Nanobody variants against a bacterial DUF4143 domain-containing protein

Target sequence: MASSKYYFFDVGVVSSLQGREFRTGTPEFGEAFETYFMHELTSYSDYVSGEPLSYWRSTTGFEVDFIIGDHTAVEVKAKENISPQDIKSLQALAEEKKLKRYLCVSLEPRLRRFGGVTVLPFREFLDALRNGEYA

Starting nanobody, numbered sequentially along the chain like the target: QVQLQESGGGLVQAGGSLRLSCAASGSNFSSLYMGWYRQAPGKQRELVAVIHKRIPLYADSVKGRFTISRDNAKNTVYLQMDSLRPEDTAVYYCNAIEFGGSAKRYWGQGTQVTVSS

Folding the sequences together gives this model.
Amino acid sequence: MASSKYYFFDVGVVSSLQGREFRTGTPEFGEAFETYFMHELTSYSDYVSGEPLSYWRSTTGFEVDFIIGDHTAVEVKAKENISPQDIKSLQALAEEKKLKRYLCVSLEPRLRRFGGVTVLPFREFLDALRNGEYA
Amino acid sequence: QVQLQESGGGLVQAGGSLRLSCAASGSNFSSLYMGWYRQAPGKQRELVAVIHKRIPLYADSVKGRFTISRDNAKNTVYLQMDSLRPEDTAVYYCNAIEFGGSAKRYWGQGTQVTVSS
Repeated sequence: MASSKYYFFDVGVVSSLQGREFRTGTPEFGEAFETYFMHELTSYSDYVSGEPLSYWRSTTGFEVDFIIGDHTAVEVKAKENISPQDIKSLQALAEEKKLKRYLCVSLEPRLRRFGGVTVLPFREFLDALRNGEYA
Repeated sequence: QVQLQESGGGLVQAGGSLRLSCAASGSNFSSLYMGWYRQAPGKQRELVAVIHKRIPLYADSVKGRFTISRDNAKNTVYLQMDSLRPEDTAVYYCNAIEFGGSAKRYWGQGTQVTVSS
């Protein structure tokens, strides 16, 4: 660990997202946003936590993008206004009450809670992840 | 198990071009999250470019000069590097993430790119 550090949260990639190279709300931006988080969360898994990164799918077809270890569900939505429909899969998973946290990472400017789901800005999520707050 | 083999590195003059290739085997290539990272002497390994399906992302330092692409028929990802600068000198590593239940990351052995002034 101390002799080889692979930094997740590469400033250049974050700057590209902030530079609005893509229009928000487009499928292209959604794909880019998800690809970025796949690489960053896998780096966190490999080099910080040592915990697996997986996904969740119910028998009824609900899906959640990422499960960190056995404690934190993360859905990534590249939207500035998260609706109840956007978090239905997270809510379905939250009803099982098996994890510590259910997070929707979004482009909204402020953290808010929606039932058992926390909707938060992507920068706040990345800062918390970097600081080990989701261990 | 995914195996990655880089090629195309070498010595090039500033302003020149190189094309790196990374052949992947051992998995369904079209589903892999592919990327290029680099590590200069005394620096941390950094992300250069990533792609999953068709939409790439780039580090600011290479945007406009480098292009990542993939050829699913050849199980190969490419990094076209144009307008090379001495600060691009590094070992370039191919990277794949396989997400078939849990994420598994794989690295190639790296290929040296040296840009002379």

All structures are computed, and every binding outcome is a prediction from a modeled interface, not a measurement.

Here I51→V + R105→W lowers predicted binding relative to the starting design, which remains the template (the best design so far). In CDR3, R105 forms a salt bridge with target D46 and hydrogen bonds with target S43 and the H39 backbone. Tryptophan keeps only the packing against target T42. Binder position 51, in CDR2, has little target contact with either residue, so the lost polar bonds are the likelier cause, though the mutations are not separated.

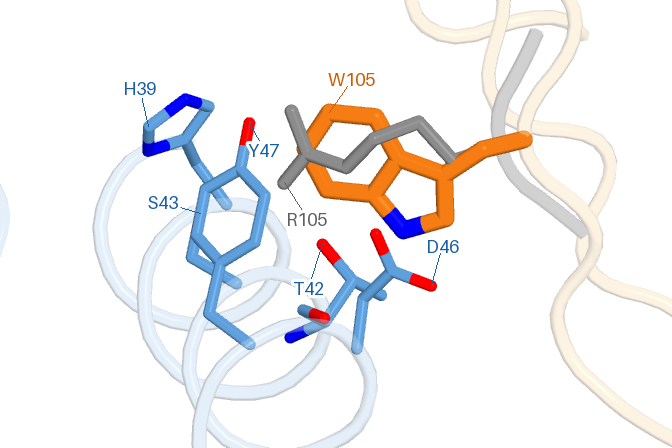
R105→W beside target H39, T42, S43 and D46, with the old side chain gray, the new one orange and target residues blue. In every panel, a dashed line is a polar contact in that particular model; some don't hold up in repeat predictions, and the text doesn't count them.

For predicted binding, R54→T + A103→I is beneficial, and this variant becomes the template. In CDR2, T54 gives up arginine's salt bridge with target E28 but keeps the backbone hydrogen bond to target E31 and adds another bond to that residue. In CDR3, I103 retains alanine's backbone pairing with target L53 and extends its packing to target M38, S54 and F66. Filling this largely hydrophobic patch plausibly helps, but neither mutation can be credited alone.

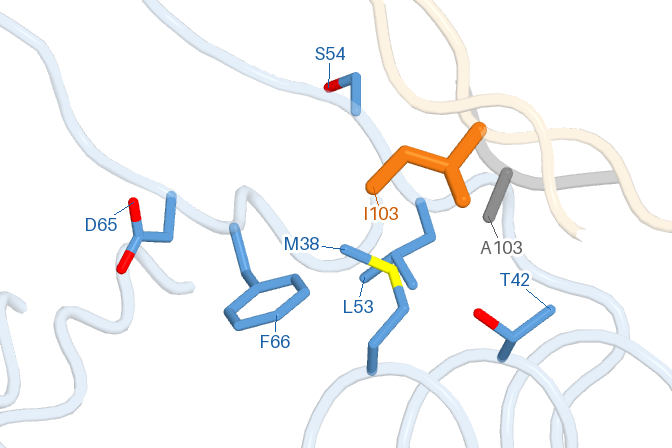
A103→I beside target M38, L53, S54 and F66.

Carrying I55→H + G100→W, the binder is predicted to be severely impaired relative to the template. The complex cannot be modeled reliably, so the new contacts are unknown. In the template, CDR2 residue I55 nestles among target F22, E28, E31 and A32, while CDR3 residue G100 only grazes target Y55. A polar ring may fit the isoleucine's site poorly, or tryptophan may disturb a loop that relies on glycine's flexibility.

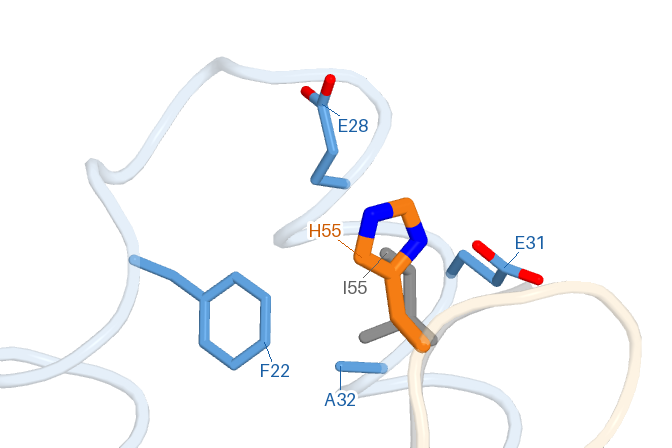
I55→H with target F22, E28, E31 and A32.

F99→R is likely a large improvement in modeled binding, and it joins the template. Like phenylalanine, this CDR3 arginine lies against target M38 and Y55, and it also forms a salt bridge with target E34. Binder Y33 gains packing against the same glutamate. A reasonable inference is that a long, flexible, positive side chain suits this partly greasy, partly acidic site better than a rigid neutral ring.

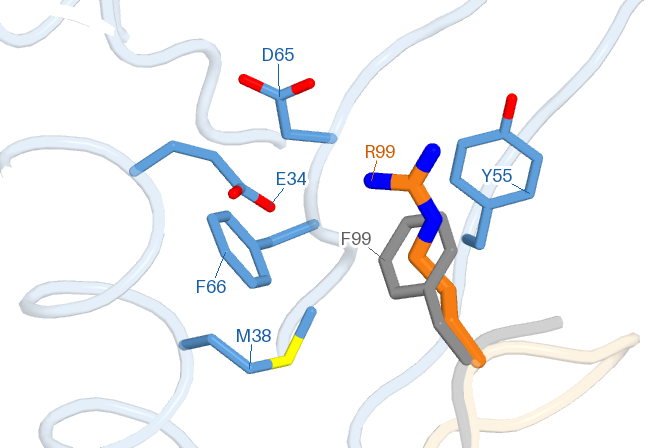
F99→R beside target E34, M38, Y55 and D65.

Y33→S probably impairs binding severely, according to the prediction, and is dropped. The CDR1 tyrosine hydrogen-bonds to target E34 and rests against E34, T35 and M38 on a target helix. Serine makes only a hydrogen bond to target H39, and binder I103 loses its contact with target M38. Keeping a hydroxyl seems to be of little use without the ring that covers the helix and provides the reach.

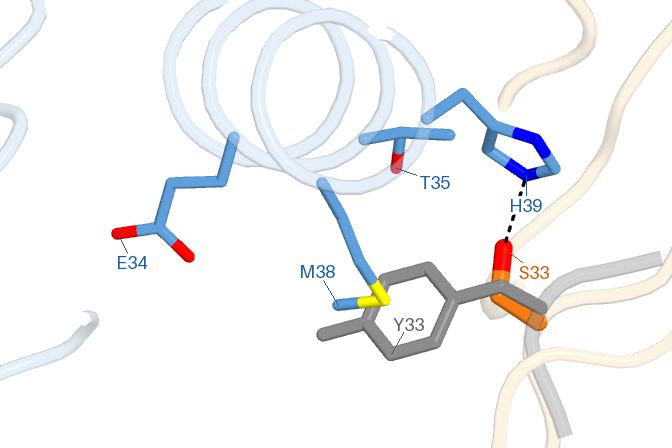
Y33→S beside target E34, T35, M38 and H39.

I97→L + R105→M is flagged for a large predicted loss of affinity and is not kept. In CDR3, L97 touches target M38, H39 and T42, just as isoleucine does. M105 lies against target T42 and D46 but cannot reproduce arginine's salt bridge to D46 or its hydrogen bond to target S43. As with tryptophan, removing that charge accompanies a worse prediction, although leucine's different branching could also contribute.

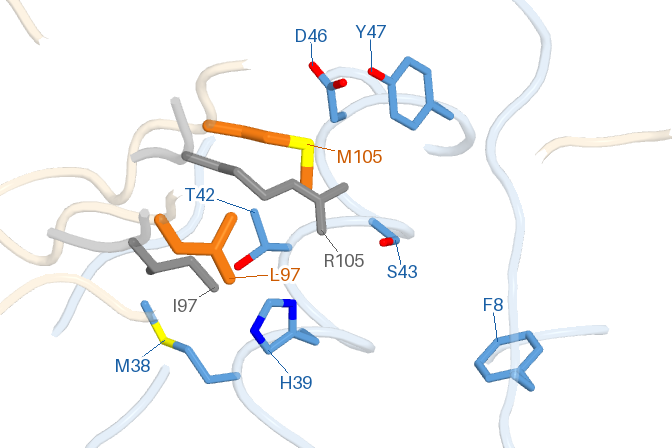
I97→L + R105→M beside target M38, H39, T42, S43 and D46.

Here I55→V keeps predicted binding about steady, so the template retains isoleucine. Valine preserves the packing against target F22, E28 and E31 and the backbone hydrogen bond to E31, losing only the contact with target A32. The site appears to accept a slightly smaller side chain that is still branched and hydrophobic.

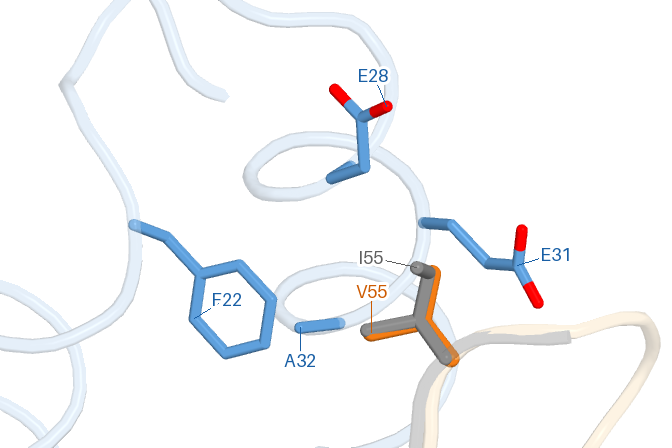
I55→V beside target F22, E28, E31 and A32.

For predicted binding, Y33→D + G100→R is very harmful, and the template stands. D33 touches only target H39, abandoning tyrosine's contacts with target E34, T35 and M38, and its negative charge is unlikely to be welcome near that glutamate. R100 finds no consistent partner on the target. Given the serine result, losing Y33 could be enough to explain the drop, but an effect of replacing the glycine cannot be excluded.

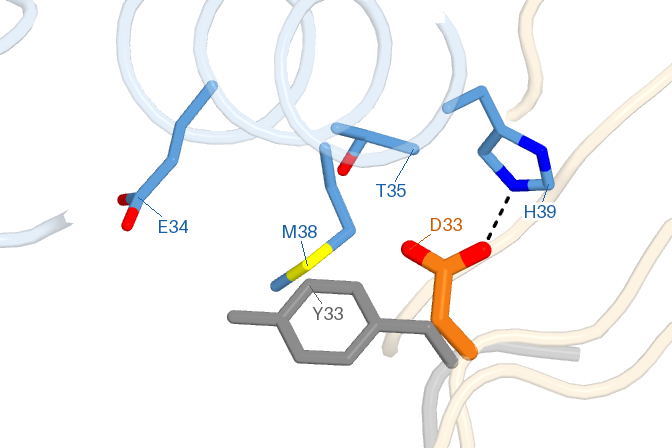
Y33→D beside target E34, T35, M38 and H39.

Carrying I97→S, the binder is predicted to bind much more weakly than the template, and the mutation is discarded. Isoleucine fills the space against target M38, H39 and T42, whereas serine only brushes M38 and T42. Binder R99 and R105 gain hydrogen bonds to the target backbone, while R105 loses its bond to target S43. The new bonds apparently cannot make up for missing hydrophobic packing in the middle of the interface.

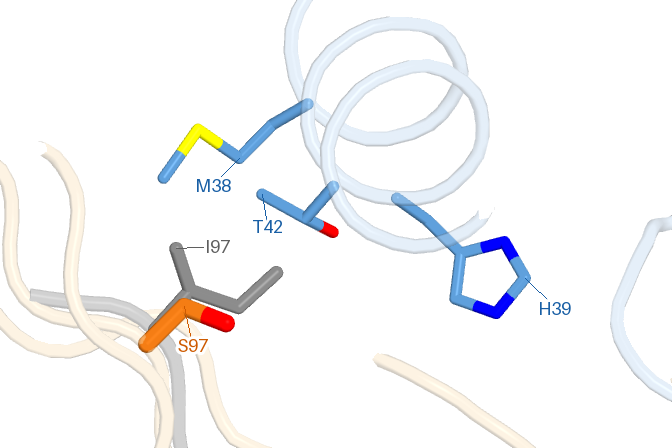
I97→S beside target M38, H39 and T42.

K53→R is likely a wash for modeled binding, so lysine stays. Both versions of this CDR2 residue lie against target E31 and hydrogen-bond to it through the backbone. Arginine adds a salt bridge to that glutamate without a clear benefit, perhaps because both side chains already supply a positive charge nearby.

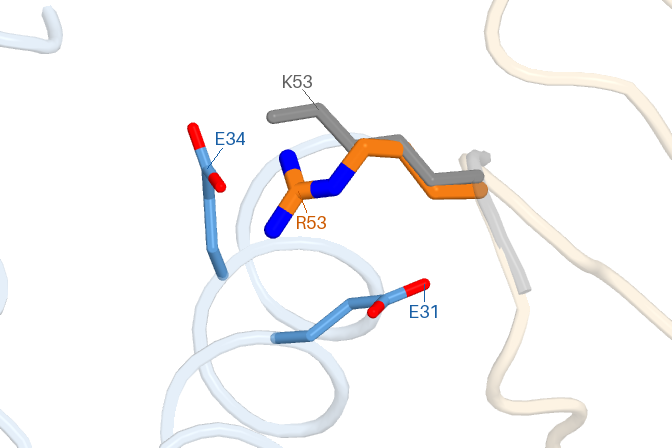
K53→R beside target E31 and E34.

I97→F probably impairs binding, going by the prediction, and the template keeps I97. Phenylalanine reaches the same target residues, M38, H39 and T42, but binder I103 loses its packing against target S54 and F66, and framework contacts shift around target K5, Y6 and F9. The ring may be too bulky to fit without moving its neighbors. Together with the serine variant, this suggests that the position needs hydrophobic bulk of a particular size.

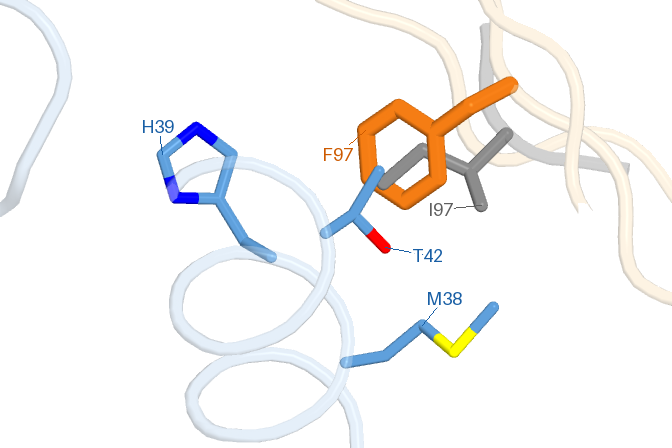
I97→F beside target M38, H39 and T42.

R99→K is flagged as making little difference to predicted affinity, and arginine is retained. Lysine keeps the packing against target M38 and Y55 but shows no salt bridge with target E34. That particular bridge therefore seems dispensable. What lysine and arginine share, a long flexible chain with a positive tip, is the better explanation for their advantage over phenylalanine.

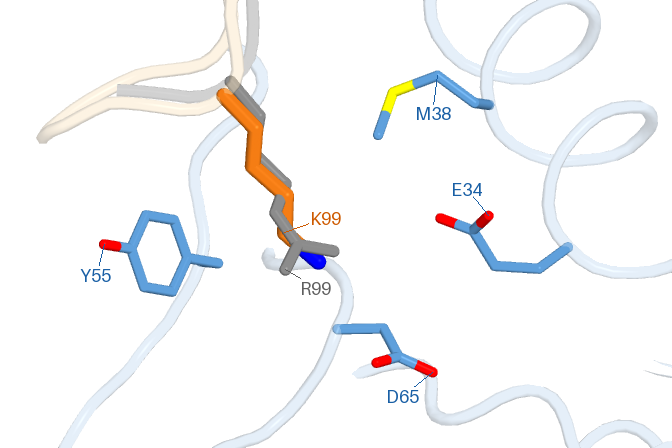
R99→K beside target E34, M38, Y55 and D65.

Here H52→Y leaves predicted binding essentially level, and the template is unchanged. The CDR2 histidine makes only glancing contact with target E31, E34 and T35, while tyrosine settles against T35. This small addition appears to matter little, which suggests that the position carries little of the interface.

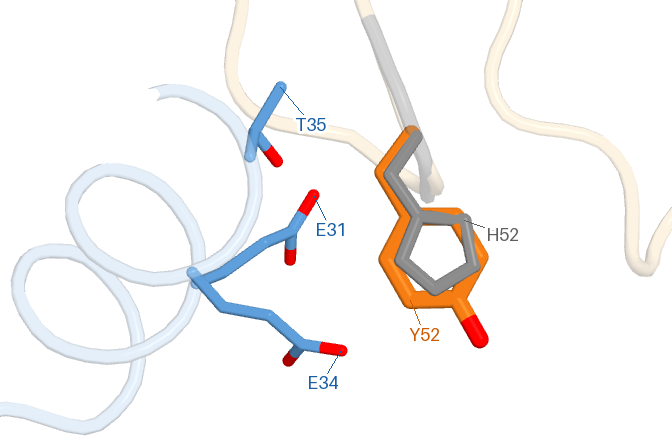
H52→Y beside target E31, E34 and T35.

For predicted binding, Y33→V is strongly harmful, so tyrosine stays. Valine cannot hydrogen-bond to target E34 and hardly reaches target T35, M38 or H39. Binder R99 also loses its packing against target Y55. A small hydrophobic residue does no evident good where a small polar one has failed, pointing to tyrosine's size and reach as the important properties.

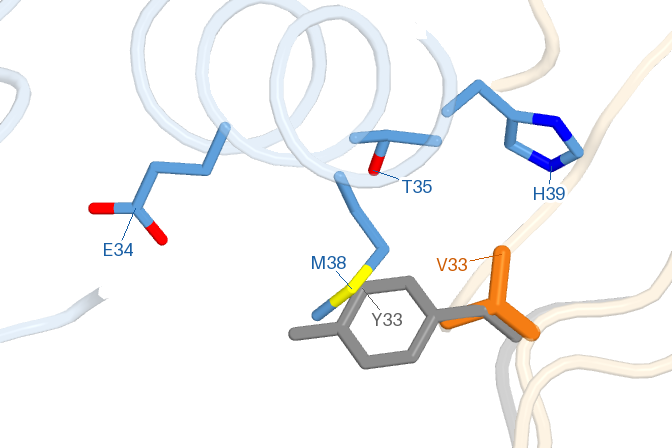
Y33→V beside target E34, T35, M38 and H39.

Carrying M34→Y + I103→M, the binder is impaired in predicted binding compared with the template, and neither mutation is adopted. In CDR1, Y34 gains a backbone hydrogen bond to target H39. M103 keeps isoleucine's contacts and also reaches target Y55. Elsewhere, binder L47 and L57 lose packing against target F9 and T35, respectively, and binder K63 loses its hydrogen bond to target S16. The local contacts do not explain the decline; a shift in how the nanobody sits might, and either mutation could cause it.

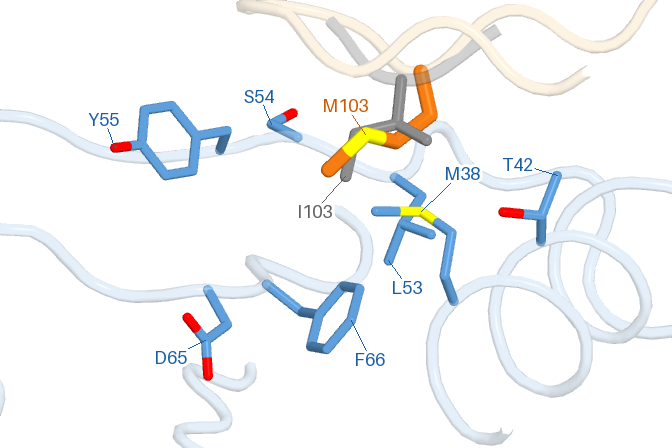
I103→M beside target M38, L53, S54, Y55 and F66.

V50→E + G101→L is likely a setback for modeled binding and is not carried forward. In CDR2, E50 keeps valine's contact with target H39 and adds target T35, but it brings a charge into the interface without forming a salt bridge or hydrogen bond. In CDR3, L101 only skims target S54 and Y55, as glycine does. The unpaired charge or a less flexible loop could be responsible.

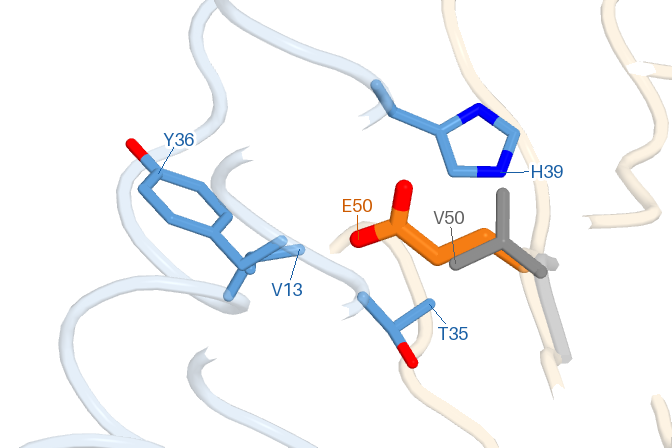
V50→E beside target T35, Y36 and H39.

Y33→N + S102→A probably impairs binding severely, by the prediction, and the template holds. N33 touches target M38 and hydrogen-bonds to target H39, but the contacts with target E34 and T35 disappear. CDR3 position 102 stays at the fringe of target L53 and S54 with either residue. Loss of the tyrosine is the likelier cause, in line with the other replacements at position 33.

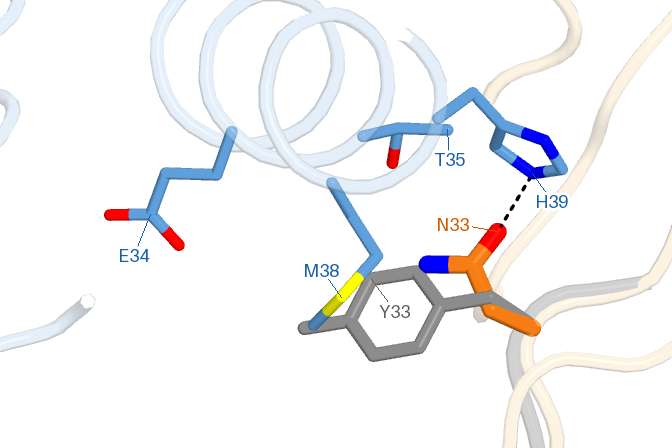
Y33→N beside target E34, T35, M38 and H39.

The best design overall carries R54→T + F99→R + A103→I. Its interface is modeled with confidence, and it is predicted to bind much better than the starting nanobody.

Final sequence: QVQLQESGGGLVQAGGSLRLSCAASGSNFSSLYMGWYRQAPGKQRELVAVIHKTIPLYADSVKGRFTISRDNAKNTVYLQMDSLRPEDTAVYYCNAIERGGSIKRYWGQGTQVTVSS

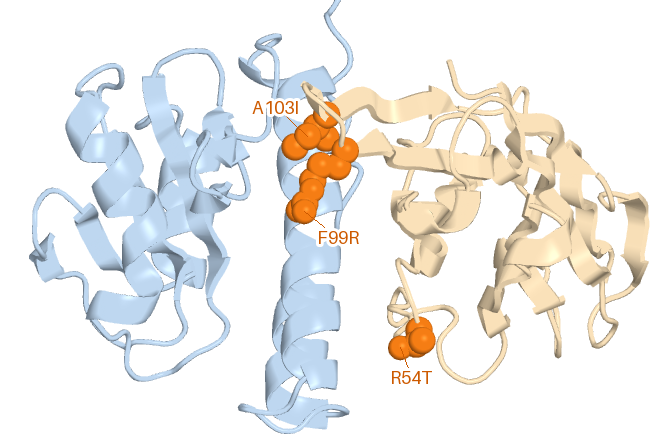
The whole final complex, with the target pale blue, the binder pale orange and side chains that differ from the start as orange spheres.

The predictions favor a binder that covers the target's helical stretch from E31 to D46, with close packing around M38 and polar partners for the acidic residues on either side. The clearest preferences are at binder positions 33, 97 and 99. Position 33 favors tyrosine, which spans target E34, T35 and M38. Position 97 favors isoleucine against target M38, H39 and T42, over both a small polar residue and an aromatic ring. Position 99 favors arginine or lysine, lying along target M38 and Y55 near E34.

At binder position 55, isoleucine and valine serve about equally beside target F22. The predictions also support R105 facing target S43 and D46, T54 bonding to target E31, and I103 against target M38, L53 and F66, though the evidence for these comes only from paired mutations. Binder positions 52 and 53 tolerate the similar residues tried there, without predicted gain.

The main things to avoid are shrinking binder Y33, markedly changing the size of I97 and removing the charge of R105. Variants with glutamate at binder position 50 or large residues in place of G100 or G101 also fare worse, though always alongside another mutation. An extra contact or salt bridge does not by itself improve predicted binding; preserving the existing fit appears to count for more.